Side-chain replacements in a nanobody against the serine-protein kinase RsbW

The site on RsbW from Sporomusa poses a mixed chemical problem. Its helices place nonpolar side chains beside charged ones, many of them acidic, and a glycine-rich loop runs alongside. A binder has to cover the greasy surface without burying polar groups that have no partner. All structures and effects on binding here come from computation, with nothing measured.

Target sequence: MVKKQMILKNNLDELEKLSANLEEFFEENDIAPKILFQVNLVLDELVTNIISYAYPDGLVHEMLIEISFADSTINLTVSDDGVAFDPTTIPEPDLNQSAEERELGGLGIYFVRQNMDCMEYQRLDGRNILFLQKVVGS

Starting nanobody: EVQLQASGGGLVQPGGSLRLSCAASGITSRIAYVSWYRQAPGKQREVVATILRGGATNYQDSVEGRFTISRDMAKNTVYLQMNSLKPEDTAVYFCNARISYFSGEEYWGQGTQVTVSS

Predicted structure:
């Protein structure tokens, strides 16, 4: 089992640090570039949400991201101490709507669900903890 | 608000090259990622290439190895370098910028025509 922890401040410039760390981790573990992009996209969506909405006080906060790889499975944990928000409660979009109609809210979580095999949320000790899993090779 | 201006289309022979540009203005610091889409006559619009804010890229299988998406942060411009063009690449190309998927906020540029003909 290989693990990496990343601490990101709540600003958008930190996405470059996230991407660089993910690229390094995936290269060290020989994980396919397409999987790297899918995981990067999922984490960008989640981190951007935390930066945009979790901290109404406008102060500097830190998020913890942990990634591990074992048994052909990537495990992700995204943790923040912001306002409570459970993304698993966001309704799925109506896929029968036109492309213009489907551009409305909820599409980000749909992409997370399309790219991850598991997503679980917990609020514990003042922190949002989101657990995600991706089986490599699917 | 973000505004996108796409340009660089034209007529080329098979095997030729073009470089498309997508210049962004407005509150560009909010852009999470930029994609190039294309739409051939009678076909659905499809994503061709994407670049994330952090620099990661992805390509449609049919263009991988031939197309390169890149950006110039100082000019707020995303490029699509298209090499080894084929008649099948003929389409109107659009750039798209997404701000936050949870809000659904996105912006489209106007289309630019790419025609590859022998």
């Amino acid at each position: 089992m290989v693990k990496k922890q990343m601490i990101l401040k709540n600003n958008l410039d930190e996405l470059e640090k996230l991407s660089a760390n993910l690229e390094e981790f995936f290269e060290e573990n020989d994980i396919a570039p397409k999987i790297l992009f899918q995981v990067n996209l999922v984490l960008d969506e989640l981190v951007t949400n935390i930066i945009s909405y979790a901290y109404p006080d406008g102060l500097v906060h830190e998020m913890l991201i942990e990634i591990s790889f074992a048994d052909s499975t990537i495990n992700l944990t995204v943790s923040d101490d912001g306002v409570a928000f459970d993304p698993t409660t966001i309704p799925e979009p109506d896929l029968n709507q036109s492309a213009e109609e489907r551009e409305l809210g909820g599409l980000g979580i749909y992409f997370v669900r399309q790219n991850m095999d598991c997503m679980e949320y917990q609020r514990l000790d003042g922190r949002n903890i989101l657990f995600l899993q991706k089986v490599v090779g699917s | 608000e973000v505004q996108l201006q796409a340009s660089g289309g034209g007529l080329v022979q098979p095997g030729g090259s073009l470089r498309l540009s997508c210049a962004a203005s407005g509150i560009t610091s909010r852009i999470a990622y930029v994609s190039w889409y294309r739409q051939a006559p009678g076909k659905q619009r499809e994503v061709v290439a994407t670049i994330l804010r952090g620099g990661a890229t992805n390509y449609q299988d049919s263009v991988e190895g031939r197309f390169t998406i890149s950006r110039d942060m100082a000019k707020n411009t995303v490029y699509l370098q298209m090499n080894s063009l084929k008649p099948e690449d003929t389409a109107v190309y659009f750039c798209n910028a997404r701000i936050s998927y949870f809000s659904g906020e996105e912006y489209w540029g106007q289309g630019t025509q790419v025609t590859v003909s022998s």

Numbering is sequential along each chain and follows no antibody scheme. At the start, the binder's CDR2 gathers Thr50, Leu52, Ala56 and Asn58 around target Phe37, while its Arg53 rests on target Leu12 and Leu15. In CDR3, Tyr101 and Phe102 meet target Glu45. Each mutant is built on and compared with the reference, the best design so far.

Mutant 1, p.Tyr101His + p.Ser103Gly, ranks about level with the starting design. Tyr101 makes backbone hydrogen bonds to target Glu45 and Gly108, whereas in the shifted pose histidine only grazes target Thr48, Asn49 and Tyr53. Gly103 gains backbone bonds to target Gly105 and Gly106, which may offset the loss. The reference is unchanged.

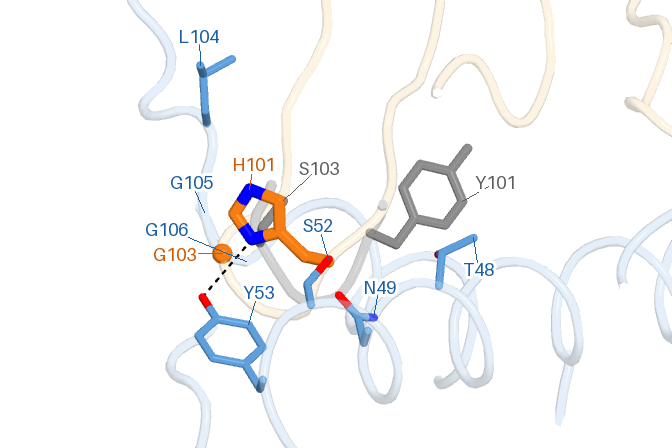
p.Tyr101His + p.Ser103Gly near target Thr48, Asn49 and Gly105, with the old binder overlaid on the new pose, old side chains gray, new ones orange and target residues blue. These views use one predicted model apiece and draw its polar contacts as dashes; the text follows the consensus of the predictions, so the two can differ.

Mutant 2, p.Leu52Val + p.Tyr101Ile + p.Glu106Phe, ranks lower. The model cannot place it reliably, so its contacts are unknown. Valine may be too short to follow Leu52 across target Phe37, Asn40 and Leu41, but the CDR3 replacements could also be responsible.

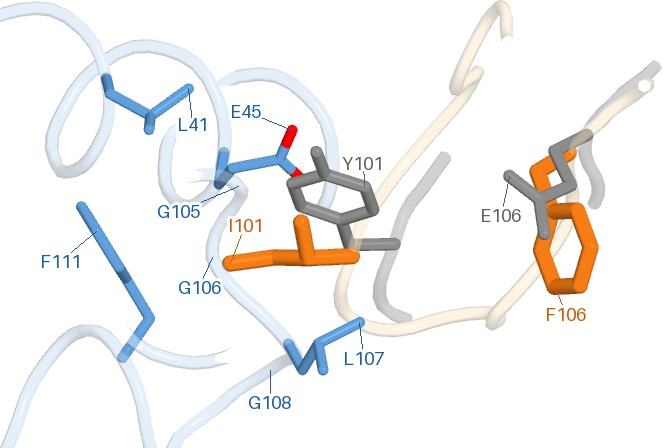
p.Tyr101Ile + p.Glu106Phe near target Glu45, Leu107 and Phe111.

With mutant 3, p.Leu52Ser + p.Tyr101Phe, computed binding goes down, and again the pose is uncertain. Binder position 101 loses only a hydroxyl while position 52 loses its nonpolar bulk, making the latter the likelier, though unproven, cause.

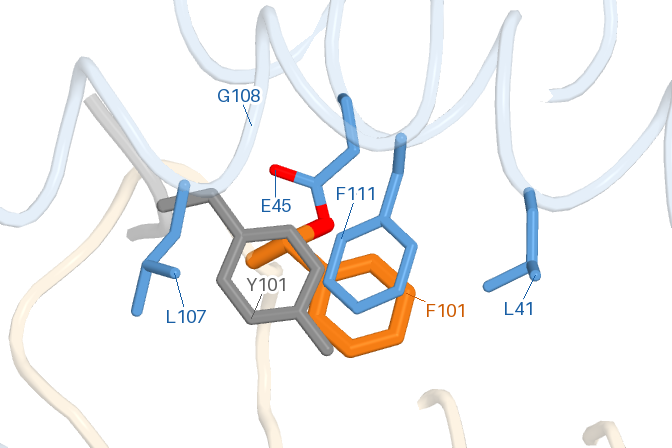
p.Tyr101Phe near target Leu41, Glu45 and Phe111.

For mutant 4, p.Ala56Val + p.Thr57Ile, predicted affinity is higher. Ala56 touches only target Phe37, while valine also reaches Leu36 and Glu23, plausibly covering the patch more fully. Binder position 57 skims that ring both before and after. The pose shifts, giving Arg53 a salt bridge to target Asp13 and costing Tyr101 its bond to target Gly108. This becomes the reference.

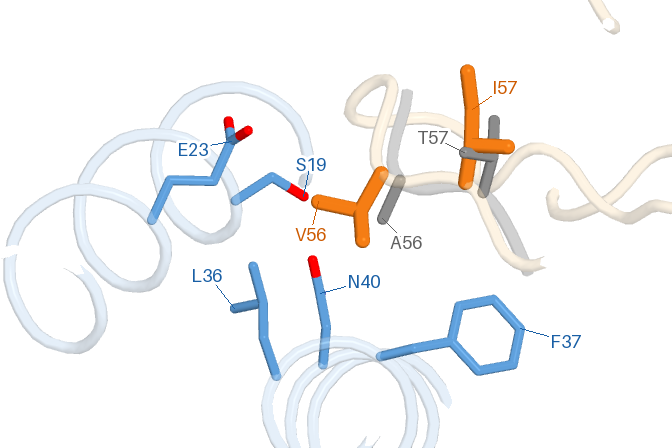
p.Ala56Val + p.Thr57Ile beside target Glu23, Leu36 and Phe37.

Mutant 5, p.Val56Ser + p.Phe102Leu, has much weaker predicted binding and no dependable pose. It removes the valine's nonpolar surface along with the ring that sits among target Asn49, Phe85, Ile90 and Ile109. Either loss could matter.

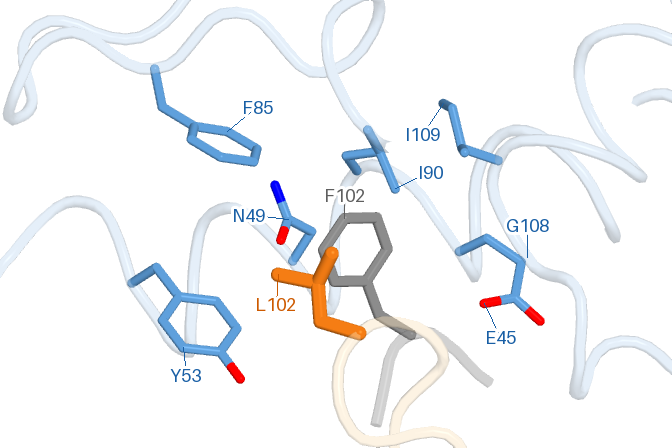
p.Phe102Leu among target Asn49, Phe85, Ile90 and Ile109.

In mutant 6, p.Asn58Asp + p.Ser100Gly + p.Tyr101Gly, computed binding goes up sharply. Asp58 turns a hydrogen bond with target Lys34 into a salt bridge and stays against Phe37. Gly100, like the serine, makes only glancing contact, but Gly101 bonds through its backbone to target Glu45, which the tyrosine merely brushes in the reference. Binder Arg45 and Arg98 gain salt bridges to target Glu100 and Glu45 respectively, and Phe102 reaches target Leu46. The glycines may let CDR3 settle closer, though no replacement can be credited alone. All three carry forward in the new reference.

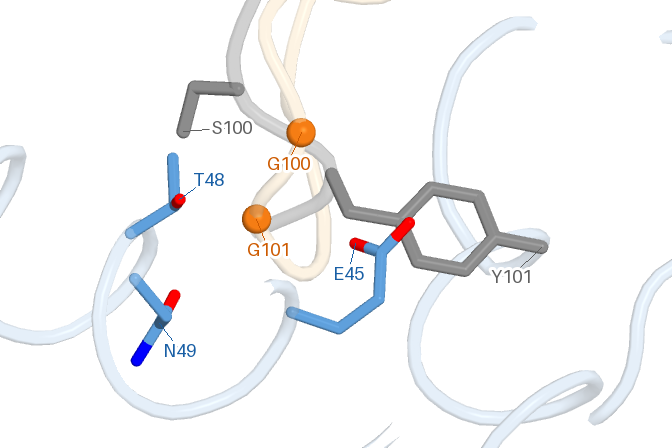
p.Ser100Gly + p.Tyr101Gly near target Glu45, Thr48 and Asn49, with the old binder overlaid on the new pose.

Mutant 7, p.Ala32Gly + p.Arg98Ala, ranks higher. In CDR1, Ala32 lightly touches target Leu15, Asp44 and Thr48; in CDR3, Arg98 pairs with target Glu45 and lies on Leu107. Neither new residue holds a steady contact, and other interactions vanish, including binder Arg45's bridge to target Glu100. The contacts do not explain the gain, but those salt bridges appear dispensable. This mutant takes over as the reference.

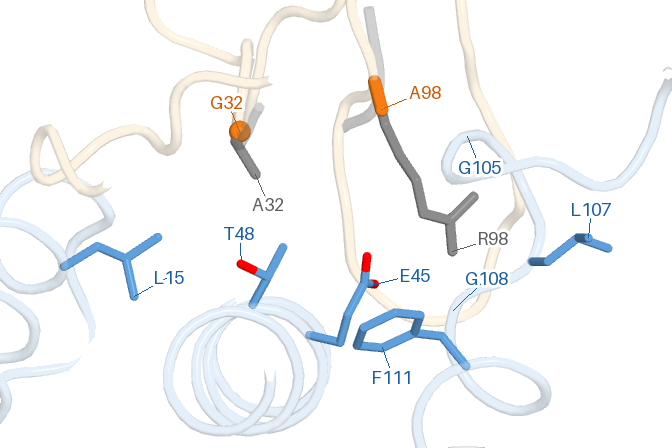
p.Ala32Gly + p.Arg98Ala near target Leu15, Glu45 and Leu107.

Predicted affinity is far lower for mutant 8, p.Arg53Asp + p.Gly101Ser, which finds no reliable pose. The reference's Arg53 bridges to target Asp13 and hydrogen-bonds to the Leu12 backbone, so aspartate would put like charges together. Serine may also crowd the backbone approach to target Glu45.

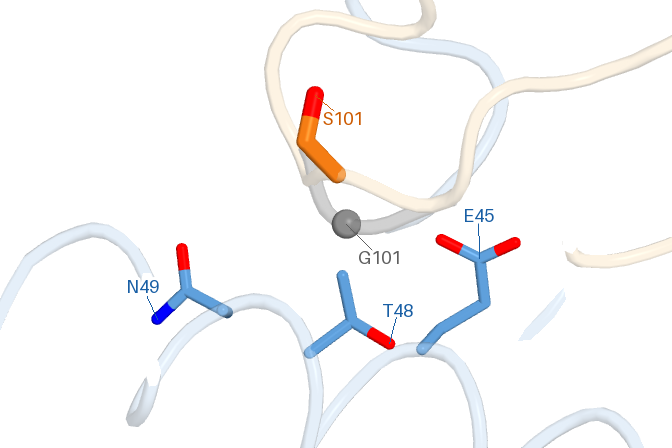
p.Gly101Ser near target Glu45, Thr48 and Asn49.

Mutant 9, p.Arg30Gln + p.Tyr33Trp + p.Arg53Lys, ranks far lower. Trp33 keeps the tyrosine's packing on target Leu41 and Glu45 and adds Phe111, but loses the hydrogen bond to Glu45. Lys53 still lies on target Leu12 and Leu15 without either of arginine's polar links, suggesting that charge alone is insufficient. Gln30 gives up only a faint touch on target Leu12.

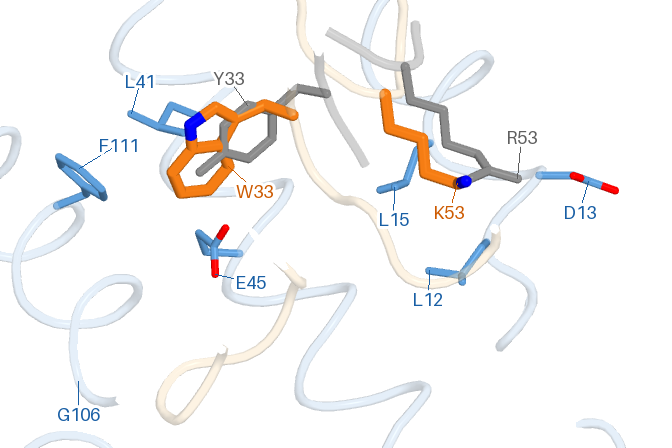
p.Tyr33Trp + p.Arg53Lys with target Leu12, Asp13, Glu45 and Phe111.

Computed binding goes down in mutant 10, p.Asp58Tyr + p.Gly100Leu + p.Phe102Met. Tyr58 stays on target Phe37 but cannot form the Lys34 salt bridge. Leu100 adds packing on target Asp44, Glu45 and Thr48, and Met102 gains a backbone bond to Glu45 while losing Phe85, Pro87 and Ile90. The polar links of binder Tyr33 and Arg53 also disappear.

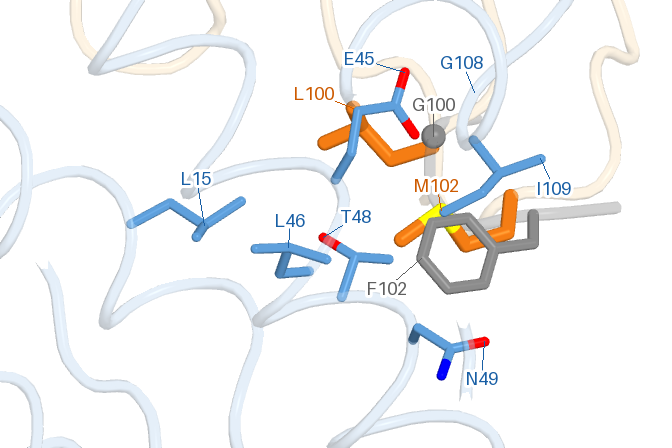
p.Gly100Leu + p.Phe102Met near target Glu45, Thr48 and Ile109.

Mutant 11, p.Val56Ser + p.Asp58Ala + p.Gly104Arg, shows much lower predicted affinity. The pose moves, and Ser56 trades the valine's patch for target Asn40. Ala58 retains target Phe37, but it and binder Tyr59 and Asp61 all lose their bonds to target Lys34. Arg104 gains a hydrogen bond to target Asn49 and packing on Tyr53 and Phe85, apparently too little to compensate.

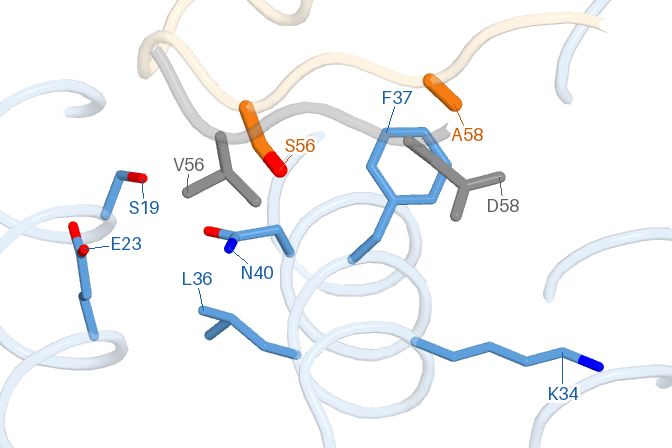
p.Val56Ser + p.Asp58Ala near target Lys34, Leu36 and Phe37.

For mutant 12, p.Thr50Tyr + p.Arg53Leu + p.Ile57Trp, predicted binding is far weaker, and no trustworthy pose emerges. Leucine cannot supply Arg53's polar bonds, and the large rings may crowd CDR2 around target Phe37.

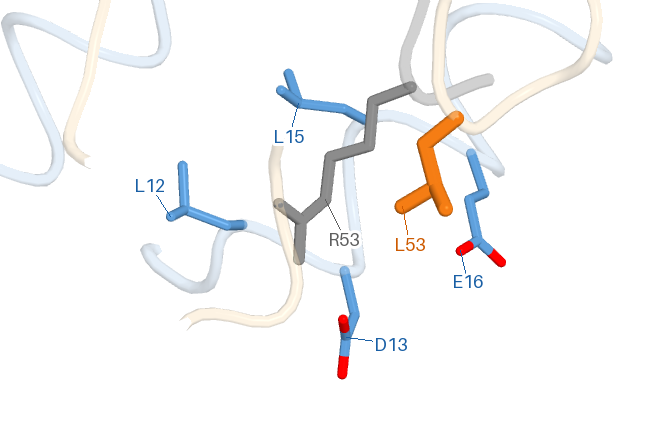
p.Arg53Leu near target Leu12 and Asp13, with the mutant overlaid on the reference pose.

Mutant 13, p.Arg30Lys + p.Ile57Tyr + p.Gly100Phe, ranks lower. Binder positions 30 and 57 remain peripheral, while Phe100 spreads over target Leu15, Leu41, Asp44, Glu45 and Thr48. Binder Tyr33 and Arg53 lose their hydrogen bonds, as they do with Leu100, so bulk at position 100 may disturb the surrounding polar fit.

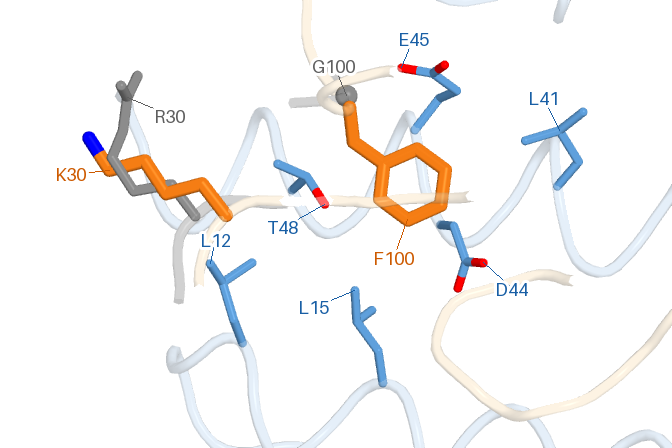
p.Arg30Lys + p.Gly100Phe with target Leu12, Asp44, Glu45 and Thr48.

With mutant 14, p.Val56Leu + p.Asn96Glu, predicted affinity is lower. Leu56 keeps the valine's contacts and adds target Asn40, while Glu96 newly grazes target Gly106. CDR3 gains backbone bonds to target Asn49 and Glu45, but binder Tyr33 and Arg53 lose their polar links. The longer leucine may displace the binder slightly, although the added charge could also contribute.

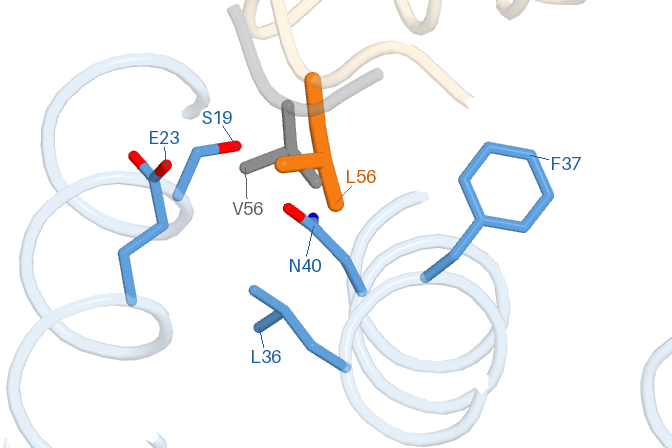
p.Val56Leu beside target Leu36, Phe37 and Asn40.

Mutant 15, p.Asp58Ala + p.Gly101Tyr + p.Gly104Arg, brings a steep fall in computed binding and has no credible pose. It removes a charged partner of target Lys34 and adds bulk to CDR3, including where the backbone meets target Glu45.

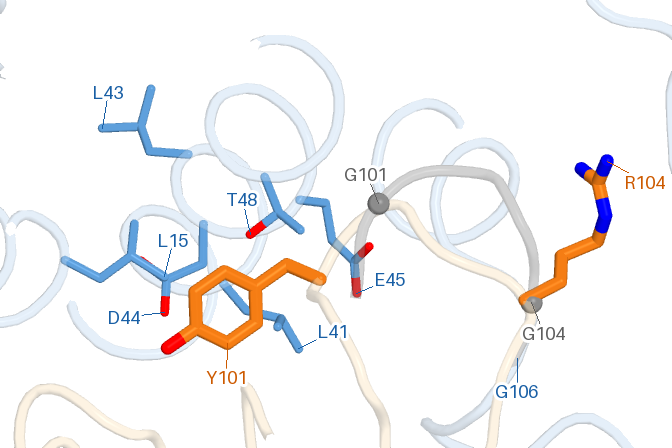
p.Gly101Tyr + p.Gly104Arg near target Asp44, Glu45 and Gly106, with the mutant overlaid on the reference pose.

Mutant 16, p.Arg30Ser + p.Asp58Asn + p.Gly101Tyr, ranks far lower and cannot be placed with confidence. Binder Arg30 hardly touches the target, so suspicion falls on undoing Asp58 and Gly101, though their shares remain unresolved.

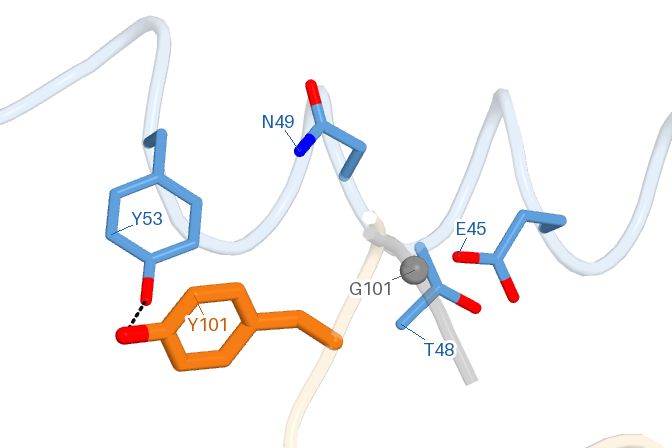
p.Gly101Tyr near target Glu45, Thr48, Asn49 and Tyr53.

The best design overall is mutant 7, which ranks far above the start and has a confidently predicted interface. It carries p.Ala32Gly + p.Ala56Val + p.Thr57Ile + p.Asn58Asp + p.Arg98Ala + p.Ser100Gly + p.Tyr101Gly.

Final nanobody: EVQLQASGGGLVQPGGSLRLSCAASGITSRIGYVSWYRQAPGKQREVVATILRGGVIDYQDSVEGRFTISRDMAKNTVYLQMNSLKPEDTAVYFCNAAIGGFSGEEYWGQGTQVTVSS

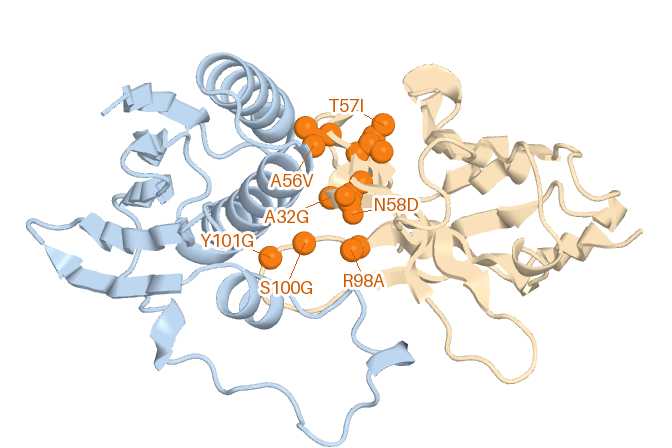
The whole final complex, with the target pale blue, the binder pale orange and side chains that differ from the start as orange spheres.

For this target, the predictions favor a compact nonpolar CDR2 face, with binder Leu52 and Val56, supported by Thr50, covering target Leu36, Phe37 and Leu41. Matched charges flank it: binder Asp58 and Asp61 for target Lys34, and binder Arg53 for target Asp13 and the Leu12 backbone. Target Glu45 is best served by binder Tyr33 and the Gly101 backbone. In CDR3, glycines at 100 and 101 are favored, followed by aromatic Phe102 among target Leu46, Phe85, Pro87, Ile90 and Ile109.

The predictions disfavor shrinking binder position 52, making 56 polar or longer, replacing Arg53, neutralizing Asp58, and adding bulk at 100 or 101. Since the replacements come in combinations, these preferences are inferences. Added packing repeatedly fails to raise computed binding when the established polar bonds are lost.